# Designing an antibody against a DUF4387 protein

The target is a DUF4387 domain-containing protein from Bacillaceae, possibly a single domain of it. The binding site spans helices and loops, and mixes charged, polar and hydrophobic side chains.

Target sequence: MKTLKDYAYMLRSKNAGPFNLTFDIIFHNQESYLKVVNSYIISQDKIAELYGCDPEQVQIYEYEKVSSIKISIPRRYPSGDIHDTDVFGAQQHVPLMNLEI

Starting antibody Fv: VH: DVQLQESGPSLVKPSQTLSLTCSVTGDSIRYNYWSWIRKFPGNRLEYMGYVRGRRRFRYNPSLKSRISITRDTSKNQYYLDLNSVTTEDTATYYCANNRGDYWGQGTLVTVSA VL: DIVLTQSPATLSVTPGNSVSLSCRASQSMFSILHWYQQKSHESPRLLIKYADEKASGIPSRFRGRGRGTRFRLSINSVETEDFGMYFCQQMYPGTPTFGGGTKLEIK

Backbone model:
Amino acid sequence: MKTLKDYAYMLRSKNAGPFNLTFDIIFHNQESYLKVVNSYIISQDKIAELYGCDPEQVQIYEYEKVSSIKISIPRRYPSGDIHDTDVFGAQQHVPLMNLEI
Amino acid sequence: DVQLQESGPSLVKPSQTLSLTCSVTGDSIRYNYWSWIRKFPGNRLEYMGYVRGRRRFRYNPSLKSRISITRDTSKNQYYLDLNSVTTEDTATYYCANNRGDYWGQGTLVTVSA
Amino acid sequence: DIVLTQSPATLSVTPGNSVSLSCRASQSMFSILHWYQQKSHESPRLLIKYADEKASGIPSRFRGRGRGTRFRLSINSVETEDFGMYFCQQMYPGTPTFGGGTKLEIK
Repeated sequence: MKTLKDYAYMLRSKNAGPFNLTFDIIFHNQESYLKVVNSYIISQDKIAELYGCDPEQVQIYEYEKVSSIKISIPRRYPSGDIHDTDVFGAQQHVPLMNLEI
Repeated sequence: DVQLQESGPSLVKPSQTLSLTCSVTGDSIRYNYWSWIRKFPGNRLEYMGYVRGRRRFRYNPSLKSRISITRDTSKNQYYLDLNSVTTEDTATYYCANNRGDYWGQGTLVTVSA
Repeated sequence: DIVLTQSPATLSVTPGNSVSLSCRASQSMFSILHWYQQKSHESPRLLIKYADEKASGIPSRFRGRGRGTRFRLSINSVETEDFGMYFCQQMYPGTPTFGGGTKLEIK
């Protein structure tokens, strides 16, 4: 069974200012990119399920020419807020990378 | 496990609207992609379209003026409406997830006066 | 739309022999092609996804290969339960389409 990490050359998360969390997925090649895109598993609804946010606030950008996907979601708490238990955002991509494709 | 079941009339008159329901158990239709496929007499399969998430629908261009696929997440059902049917729409209609792992049993719809 | 041409239309085989079914695409699809089996009075059954990945529970006698525009499904040592229709399907961006099918029948 393959997961998203099997297709990705790089998968990382990063805080985008205090209010958003972004994920960058760079695929090994165009074929890996198309397999993931055409699995239709990466969707606003699925990302919202994984991260507990409003699907309408999930932004997914598909960059075919460079075989990459960027995903932006709102943070539950702003970066540095007293409720933010992962200040660096280093572990937030794990649910995404384990998605079965 | 995921199960899909088609329901609706088995006979529809020409010029009317064919309406079918797919009931899904074991997974939420809120996620992933859910499609309708039909098989004509003579074993020809046609992909009719799918519903994707909240706002994206994709229809086979040959059906675009007549087809509508909708969903009701509270009932975990999605629907096919095909307008202005003719006898050439007689087929077995299947619902399936878009990955192709799960298919309904199929329902034969005959279009006849 | 991408046209998938399957050949032969009918393939007669004695159980125990091996066969190979062909699917040709009108444009390159990399390996985004799936194979289905449909026996009489049954729903389609996914056999092979992405040209060469067997679906769950599919016997080892089924093997897919191909890339680009030319794809094949091989069945080693055909068994009596294997007779029926075989369809290829492409899921390349755009409208998914099916091939016209190959009927595998007893010789």

All structures and effects on binding here are computed by a predictive model, not measured. H: and L: mark the antibody's heavy and light chains, each numbered sequentially, and unprefixed residues belong to the target. Each round alters the parent, the best design so far.

## Round 1

Problem: L:Phe30 rests against Gln30, Glu31 and Leu34, and L:Ile32 against Leu34 and Lys35. What does L:F30R + L:I32V do in CDR-L1?

Solution: The pair is predicted to be severely damaging and is dropped. The model cannot place the antibody reliably. Both swaps plausibly remove hydrophobic cover from Leu34, but this round cannot divide the blame.

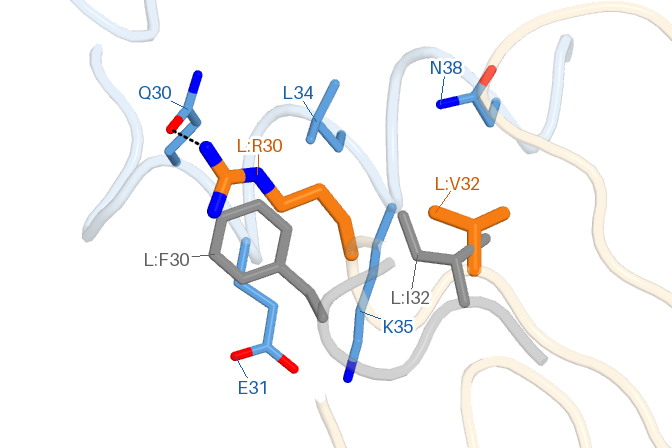
L:F30R + L:I32V near Gln30, Glu31, Leu34 and Lys35, with old side chains gray, new ones orange and target residues blue. These views use one predicted model apiece and draw its polar contacts as dashes; only those that persist from model to model count as bonds in the text.

## Round 2

Problem: H:Arg52, in CDR-H2, only grazes Ile42 and Glu62. How does H:R52Y fare?

Solution: It is expected to help and becomes the parent. The tyrosine hydrogen-bonds to Gln44, including its backbone, while H:Tyr50 gains contact with Tyr40 and H:Arg99 with Ile41. A rigid ring bearing a hydroxyl probably suits this spot better than a flexible, little-used arginine.

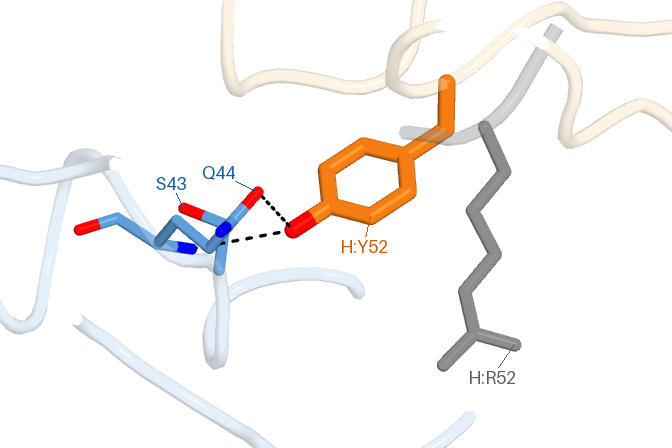
H:R52Y beside Ser43 and Gln44, with the old binder laid onto the new pose.

## Round 3

Problem: H:Arg56, also in CDR-H2, has no lasting contact with the target. Does H:R56G matter?

Solution: The swap is predicted to be tolerated, with no gain, so the parent stays. Glycine makes no contact either, and despite small shifts elsewhere, this side chain seems dispensable.

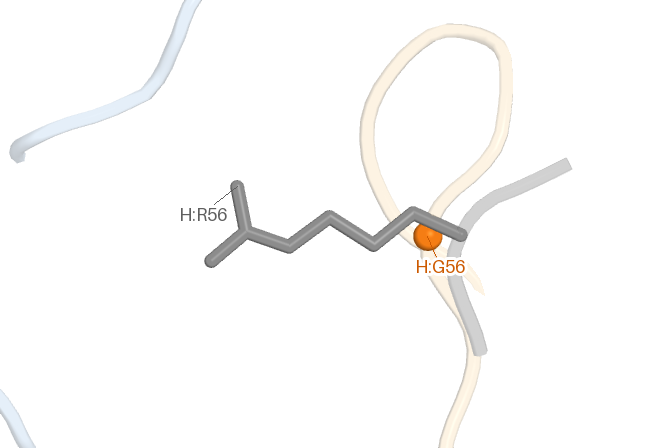
H:R56G, with the old binder laid onto the new pose and no target residue close enough to draw.

## Round 4

Problem: In CDR-L3, L:Tyr92 and L:Pro93 both lean on Leu34. What follows from L:Y92L + L:P93L?

Solution: Predicted binding is essentially unchanged, and the parent is kept. L:Leu92 still meets Leu34, while L:Leu93 finds no stable partner. An aliphatic side chain can apparently stand in for the ring, and the proline's contact may count for little.

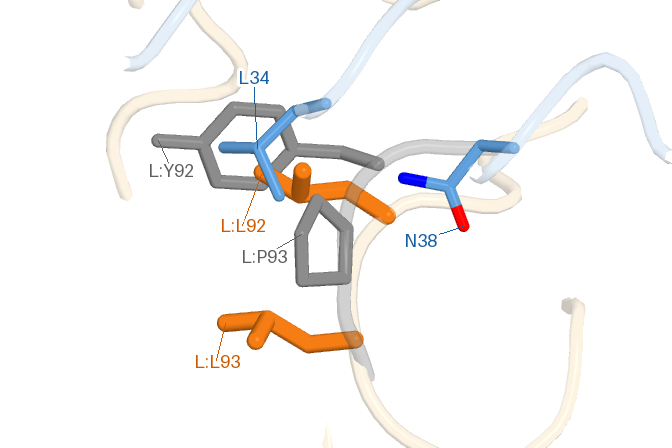
L:Y92L + L:P93L near Leu34 and Asn38.

## Round 5

Problem: H:Tyr31, in CDR-H1, lies against Gln44, Asp45, Pro55 and Glu56. What is the effect of H:Y31K?

Solution: Predicted to be advantageous, this swap is carried forward. H:Lys31 forms a salt bridge with Glu49. Nearby, H:Arg30 pairs with Asp45, and H:Tyr52 hydrogen-bonds to that same aspartate. This acidic patch likely prefers a positive charge to an aromatic ring.

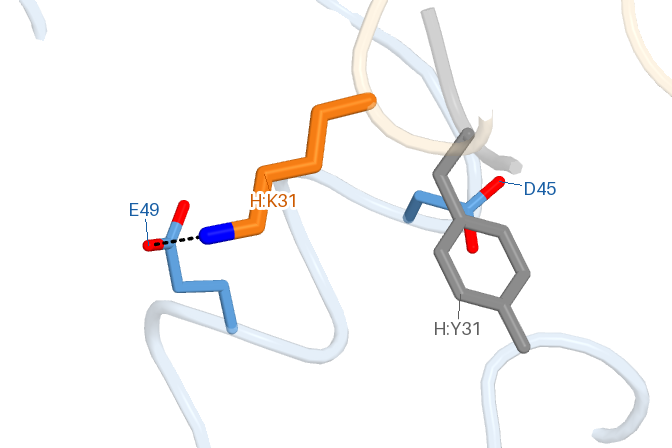
H:Y31K near Asp45 and Glu49, with the old binder laid onto the new pose.

## Round 6

Problem: H:Arg99, in CDR-H3, hydrogen-bonds to the backbones of Ser39 and Ile101 and touches Ile41. What happens with H:R99P?

Solution: It is expected to hurt badly and is discarded. No dependable model of the complex emerges. Proline has no hydrogen-bond donor and restricts the backbone, so it probably both removes those bonds and distorts this short loop.

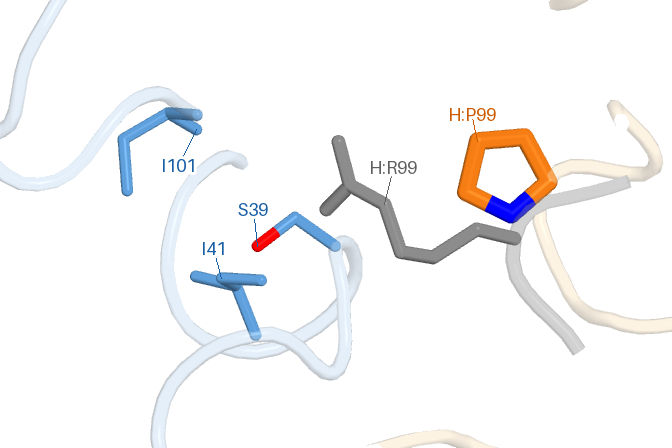
H:R99P near Ser39, Ile41 and Ile101, with the variant laid onto the parent's pose.

## Round 7

Problem: L:Ile32 contacts Leu34 and Lys35, and L:Pro93 contacts Leu34. How does L:I32L + L:P93D compare with the parent?

Solution: Together the swaps are expected to help, and both enter the new parent. L:Leu32 keeps the same partners, while L:Asp93 just brushes Asn38. The backbones of L:Met91 and L:Tyr92 gain hydrogen bonds to Asn38, although L:Met91 leaves Tyr40 and L:Tyr50 loses a bond to Ser39. Leucine may fit the helix better, or removing proline may let CDR-L3 settle; neither swap can be credited alone.

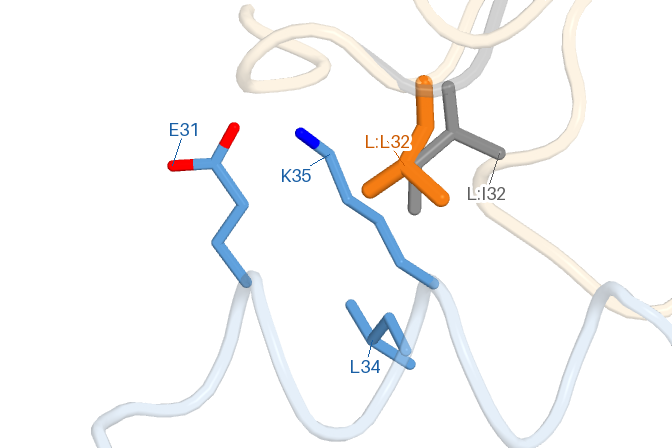
L:I32L beside Glu31, Leu34 and Lys35.

## Round 8

Problem: H:Tyr33, in CDR-H1, sits against Tyr40. What does H:Y33N bring?

Solution: The prediction is that it is damaging, so the parent stands. Asparagine still touches Tyr40 and adds a hydrogen bond to its backbone, but H:Tyr52 loses its bonds to Gln44 and Asp45. New salt bridges from H:Arg54 and H:Arg71 do not compensate. The larger ring may hold the heavy chain where H:Tyr52 can engage.

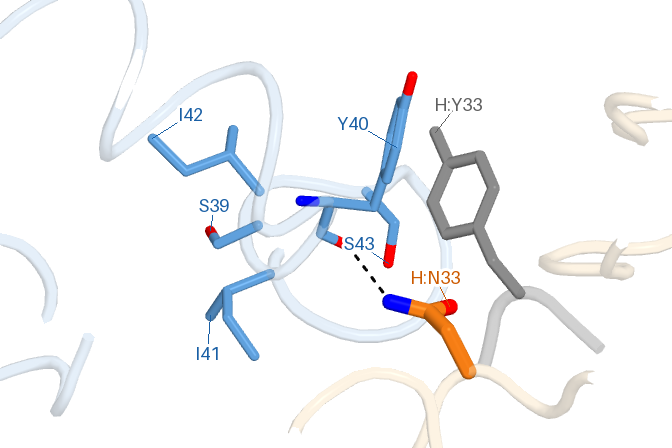
H:Y33N beside the target stretch from Ser39 to Ser43.

## Round 9

Problem: L:Leu32 nestles against Leu34 and Lys35. What comes of L:L32V?

Solution: This swap is predicted to be highly damaging and is rejected. The antibody has no convincing placement. Valine is shorter than both leucine and isoleucine and probably cannot fill the space against the helix. Valine here could also account for round 1, leaving the effect of L:F30R unknown.

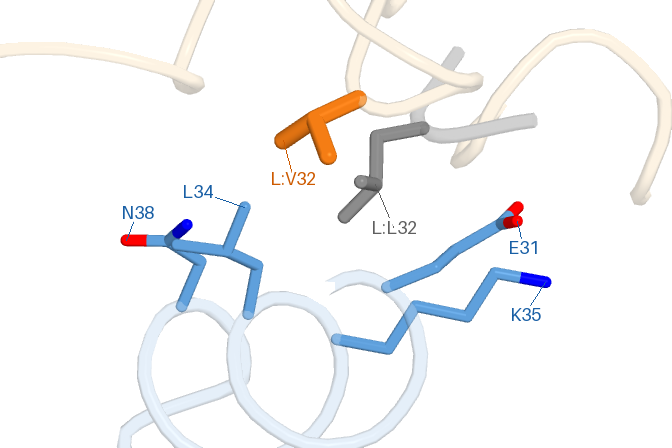
L:L32V near Glu31, Leu34, Lys35 and Asn38.

## Round 10

Problem: H:Arg99 bonds to the Ser39 backbone and touches Ile41, while L:Phe30 covers Gln30, Glu31 and Leu34. What about H:R99P + L:F30E?

Solution: The combination is expected to hurt severely, and the parent remains. Again the model finds no trustworthy arrangement. The proline did as much by itself in round 6, so little can be learned about the glutamate.

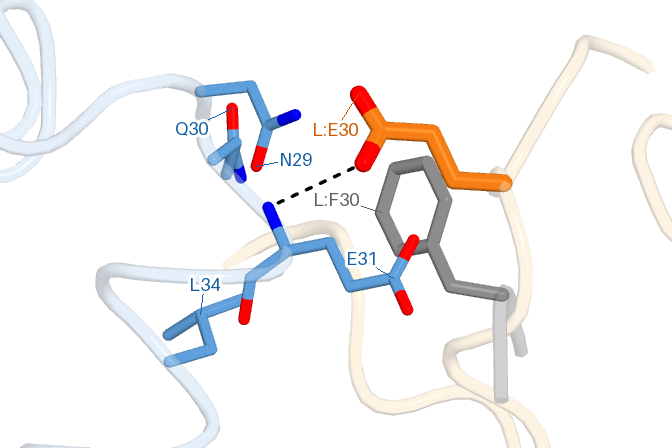
L:F30E near Asn29, Gln30, Glu31 and Leu34.

## Round 11

Problem: H:Asn98, in CDR-H3, touches Tyr40, and L:Phe30 lies along Gln30, Glu31 and Leu34. Where does H:N98A + L:F30E lead?

Solution: The pair is predicted to be damaging and is set aside. H:Ala98 still reaches Tyr40. L:Glu30 loses Gln30 and Leu34 and puts its negative charge next to Glu31. Repulsion and lost packing are the likely causes, though two things changed at once.

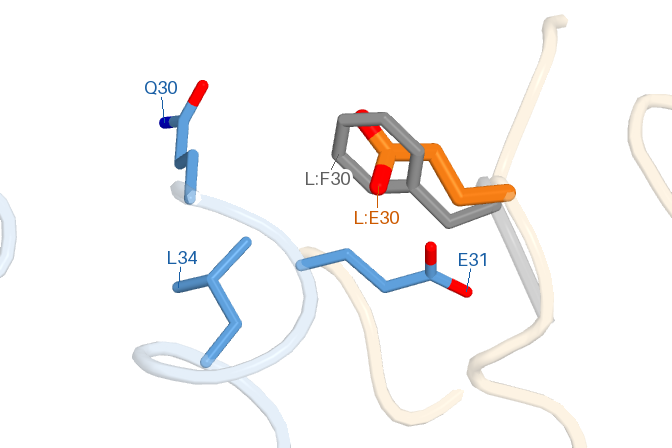
L:F30E beside Gln30, Glu31 and Leu34.

## Round 12

Problem: The parent's H:Asn98 contacts Tyr40. What does H:N98A do alone?

Solution: It is predicted to be tolerated, without improving on the parent, which stays. Alanine preserves the Tyr40 contact, so the amide appears unnecessary. This points to L:F30E as the source of the loss in round 11.

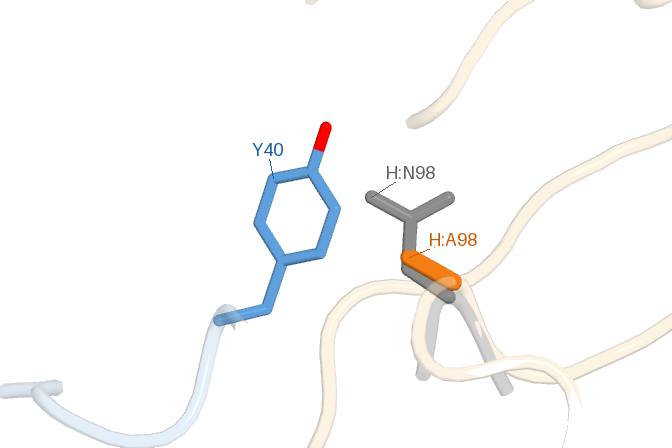
H:N98A beside Tyr40.

## Round 13

Problem: In CDR-H1, H:Arg30 lies against Asp45 and H:Tyr33 against Tyr40. How does H:R30M + H:Y33F turn out?

Solution: These swaps are expected to hurt and are not kept. Methionine scarcely reaches Asp45, while phenylalanine retains Tyr40 and adds Ser43. Further off, H:Arg99 loses Ile41, and the light chain loses contacts with Lys2 and Ile101. Either the missing positive charge or the missing hydroxyl could be responsible.

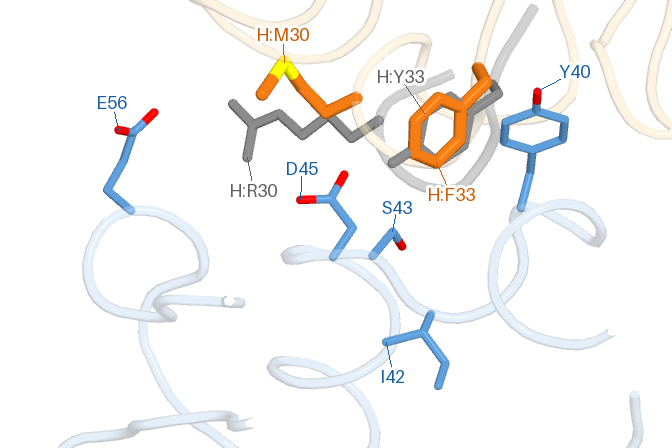
H:R30M + H:Y33F near Tyr40, Ser43 and Asp45.

## Round 14

Problem: H:Tyr50, in CDR-H2, presses against Tyr40. What results from H:Y50N?

Solution: The parent holds, as the swap is predicted to be damaging. Asparagine hardly meets Tyr40, and H:Tyr52 loses its Ser43 contact and its bonds to the Gln44 and Asp45 backbones. As in round 8, shrinking a ring beside Tyr40 seems to unseat the neighboring contacts, despite added salt bridges.

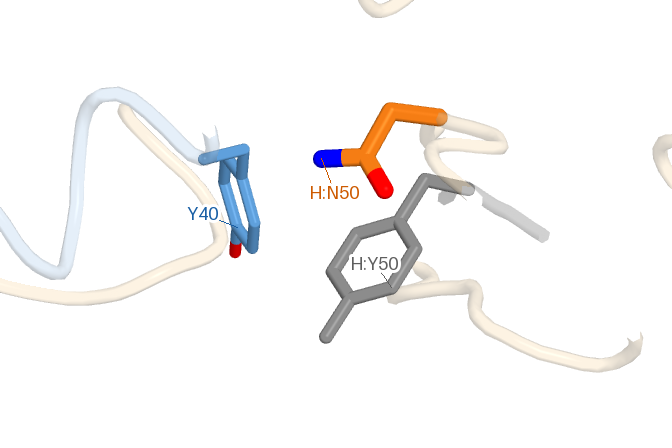
H:Y50N beside Tyr40.

## Round 15

Problem: H:Arg99 hydrogen-bonds to the Ser39 backbone and rests on Ile41. What is the outcome of H:R99W?

Solution: It is expected to hurt greatly and is abandoned. Tryptophan only skims Ser39, and H:Tyr52 loses its bonds to Gln44 and Asp45, although H:Tyr50 gains one to Tyr40. Taken with the proline result, this suggests the position needs arginine's flexible reach and hydrogen-bond donors, which bulk cannot replace.

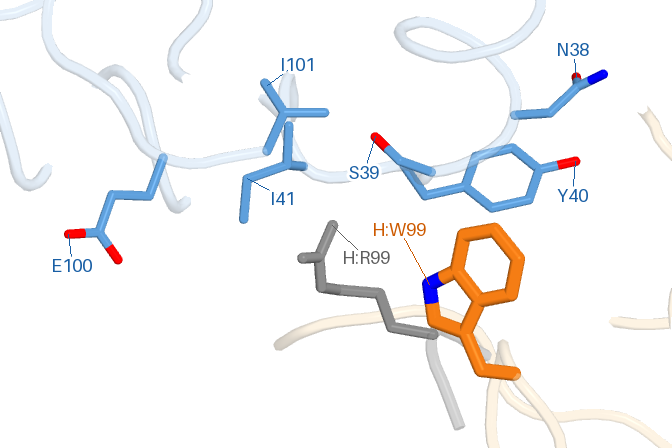
H:R99W near Ser39, Tyr40, Ile41 and Ile101.

## Round 16

Problem: H:Arg30 sits against Asp45. What does H:R30E change?

Solution: The charge reversal is predicted to be damaging, leaving the parent in place. Glutamate brings a like charge close to Asp45, and the salt bridge between H:Lys31 and Glu49 disappears. Repulsion probably pushes this part of CDR-H1 off the acidic patch.

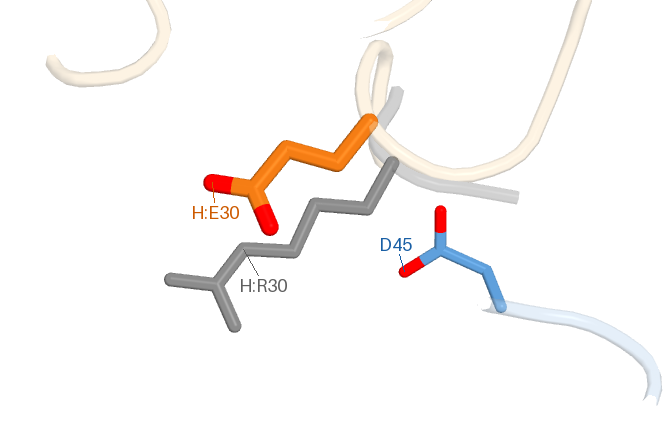
H:R30E beside Asp45.

## Round 17

Problem: L:Tyr92 leans on Leu34, and its backbone hydrogen-bonds to Asn38. How does L:Y92S perform?

Solution: Serine is expected to hurt here and is not adopted. It keeps only faint contact with Leu34 and Asn38, and the light chain also loses contacts with Lys2 and Ile101. Since leucine was acceptable in round 4, the likely trouble is the short side chain rather than the missing ring.

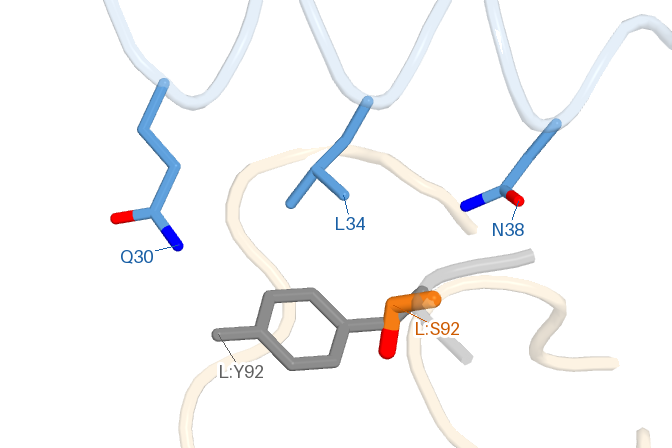
L:Y92S near Gln30, Leu34 and Asn38.

## Round 18

Problem: The parent's L:Tyr92 covers Leu34 and bonds to Asn38 through its backbone. What is the effect of L:Y92K?

Solution: Lysine is predicted to be tolerated but no better, so the parent is retained. Both contacts survive. Its long hydrocarbon stem can presumably cover Leu34 much as tyrosine or leucine does.

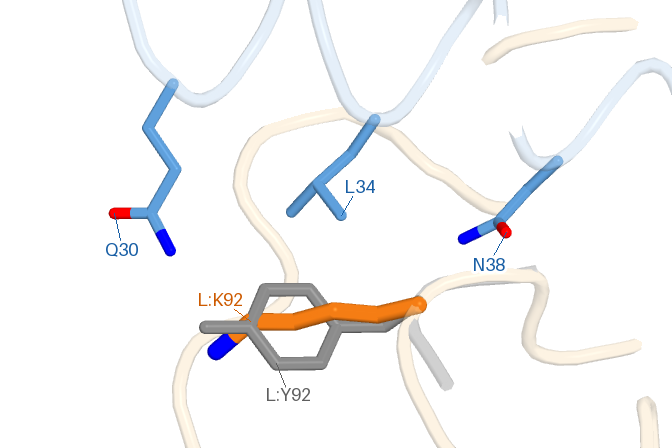
L:Y92K near Gln30, Leu34 and Asn38.

## The best design

The best design comes from round 7 and carries H:Y31K + H:R52Y + L:I32L + L:P93D. It is predicted to bind far better than the starting antibody, with moderate confidence in the modelled interface.

Final sequence: VH: DVQLQESGPSLVKPSQTLSLTCSVTGDSIRKNYWSWIRKFPGNRLEYMGYVYGRRRFRYNPSLKSRISITRDTSKNQYYLDLNSVTTEDTATYYCANNRGDYWGQGTLVTVSA VL: DIVLTQSPATLSVTPGNSVSLSCRASQSMFSLLHWYQQKSHESPRLLIKYADEKASGIPSRFRGRGRGTRFRLSINSVETEDFGMYFCQQMYDGTPTFGGGTKLEIK

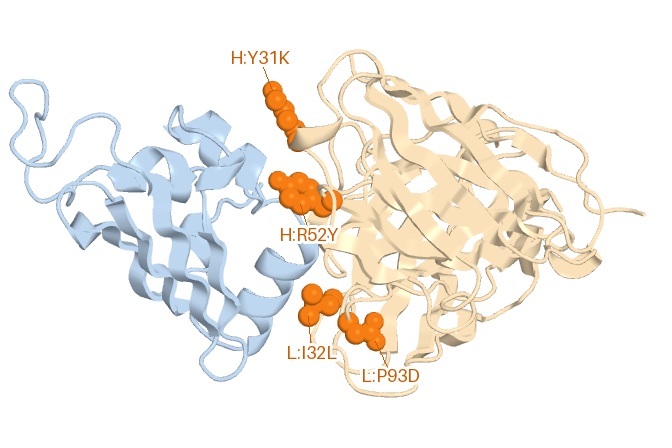
The final complex, with the target pale blue, the antibody pale orange and side chains that differ from the start as orange spheres.

## What this target wants

Along the helix bearing Leu34, the predictions favor substantial hydrophobic cover: phenylalanine at L:30, leucine or isoleucine at L:32, and a side chain at L:92 long enough to reach, whether tyrosine, leucine or lysine. The best design also bonds to Asn38 through the CDR-L3 backbone and has salt bridges from L:Arg67 to Glu31 and from L:Glu53 to Lys2, though those two antibody positions were never varied.

Around Tyr40, the predictions favor tyrosines at H:33 and H:50, with arginine at H:99 reaching Ser39 and Ile41. Beside these, they favor tyrosine at H:52 to hydrogen-bond with Gln44 and Asp45, and positive charges at H:30 and H:31 facing Asp45 and Glu49. H:56 and H:98 appear to accept smaller residues.

The predictions argue against glutamate facing Glu31 or Asp45, valine at L:32, serine at L:92, asparagine in place of the rings around Tyr40, and proline or tryptophan at H:99.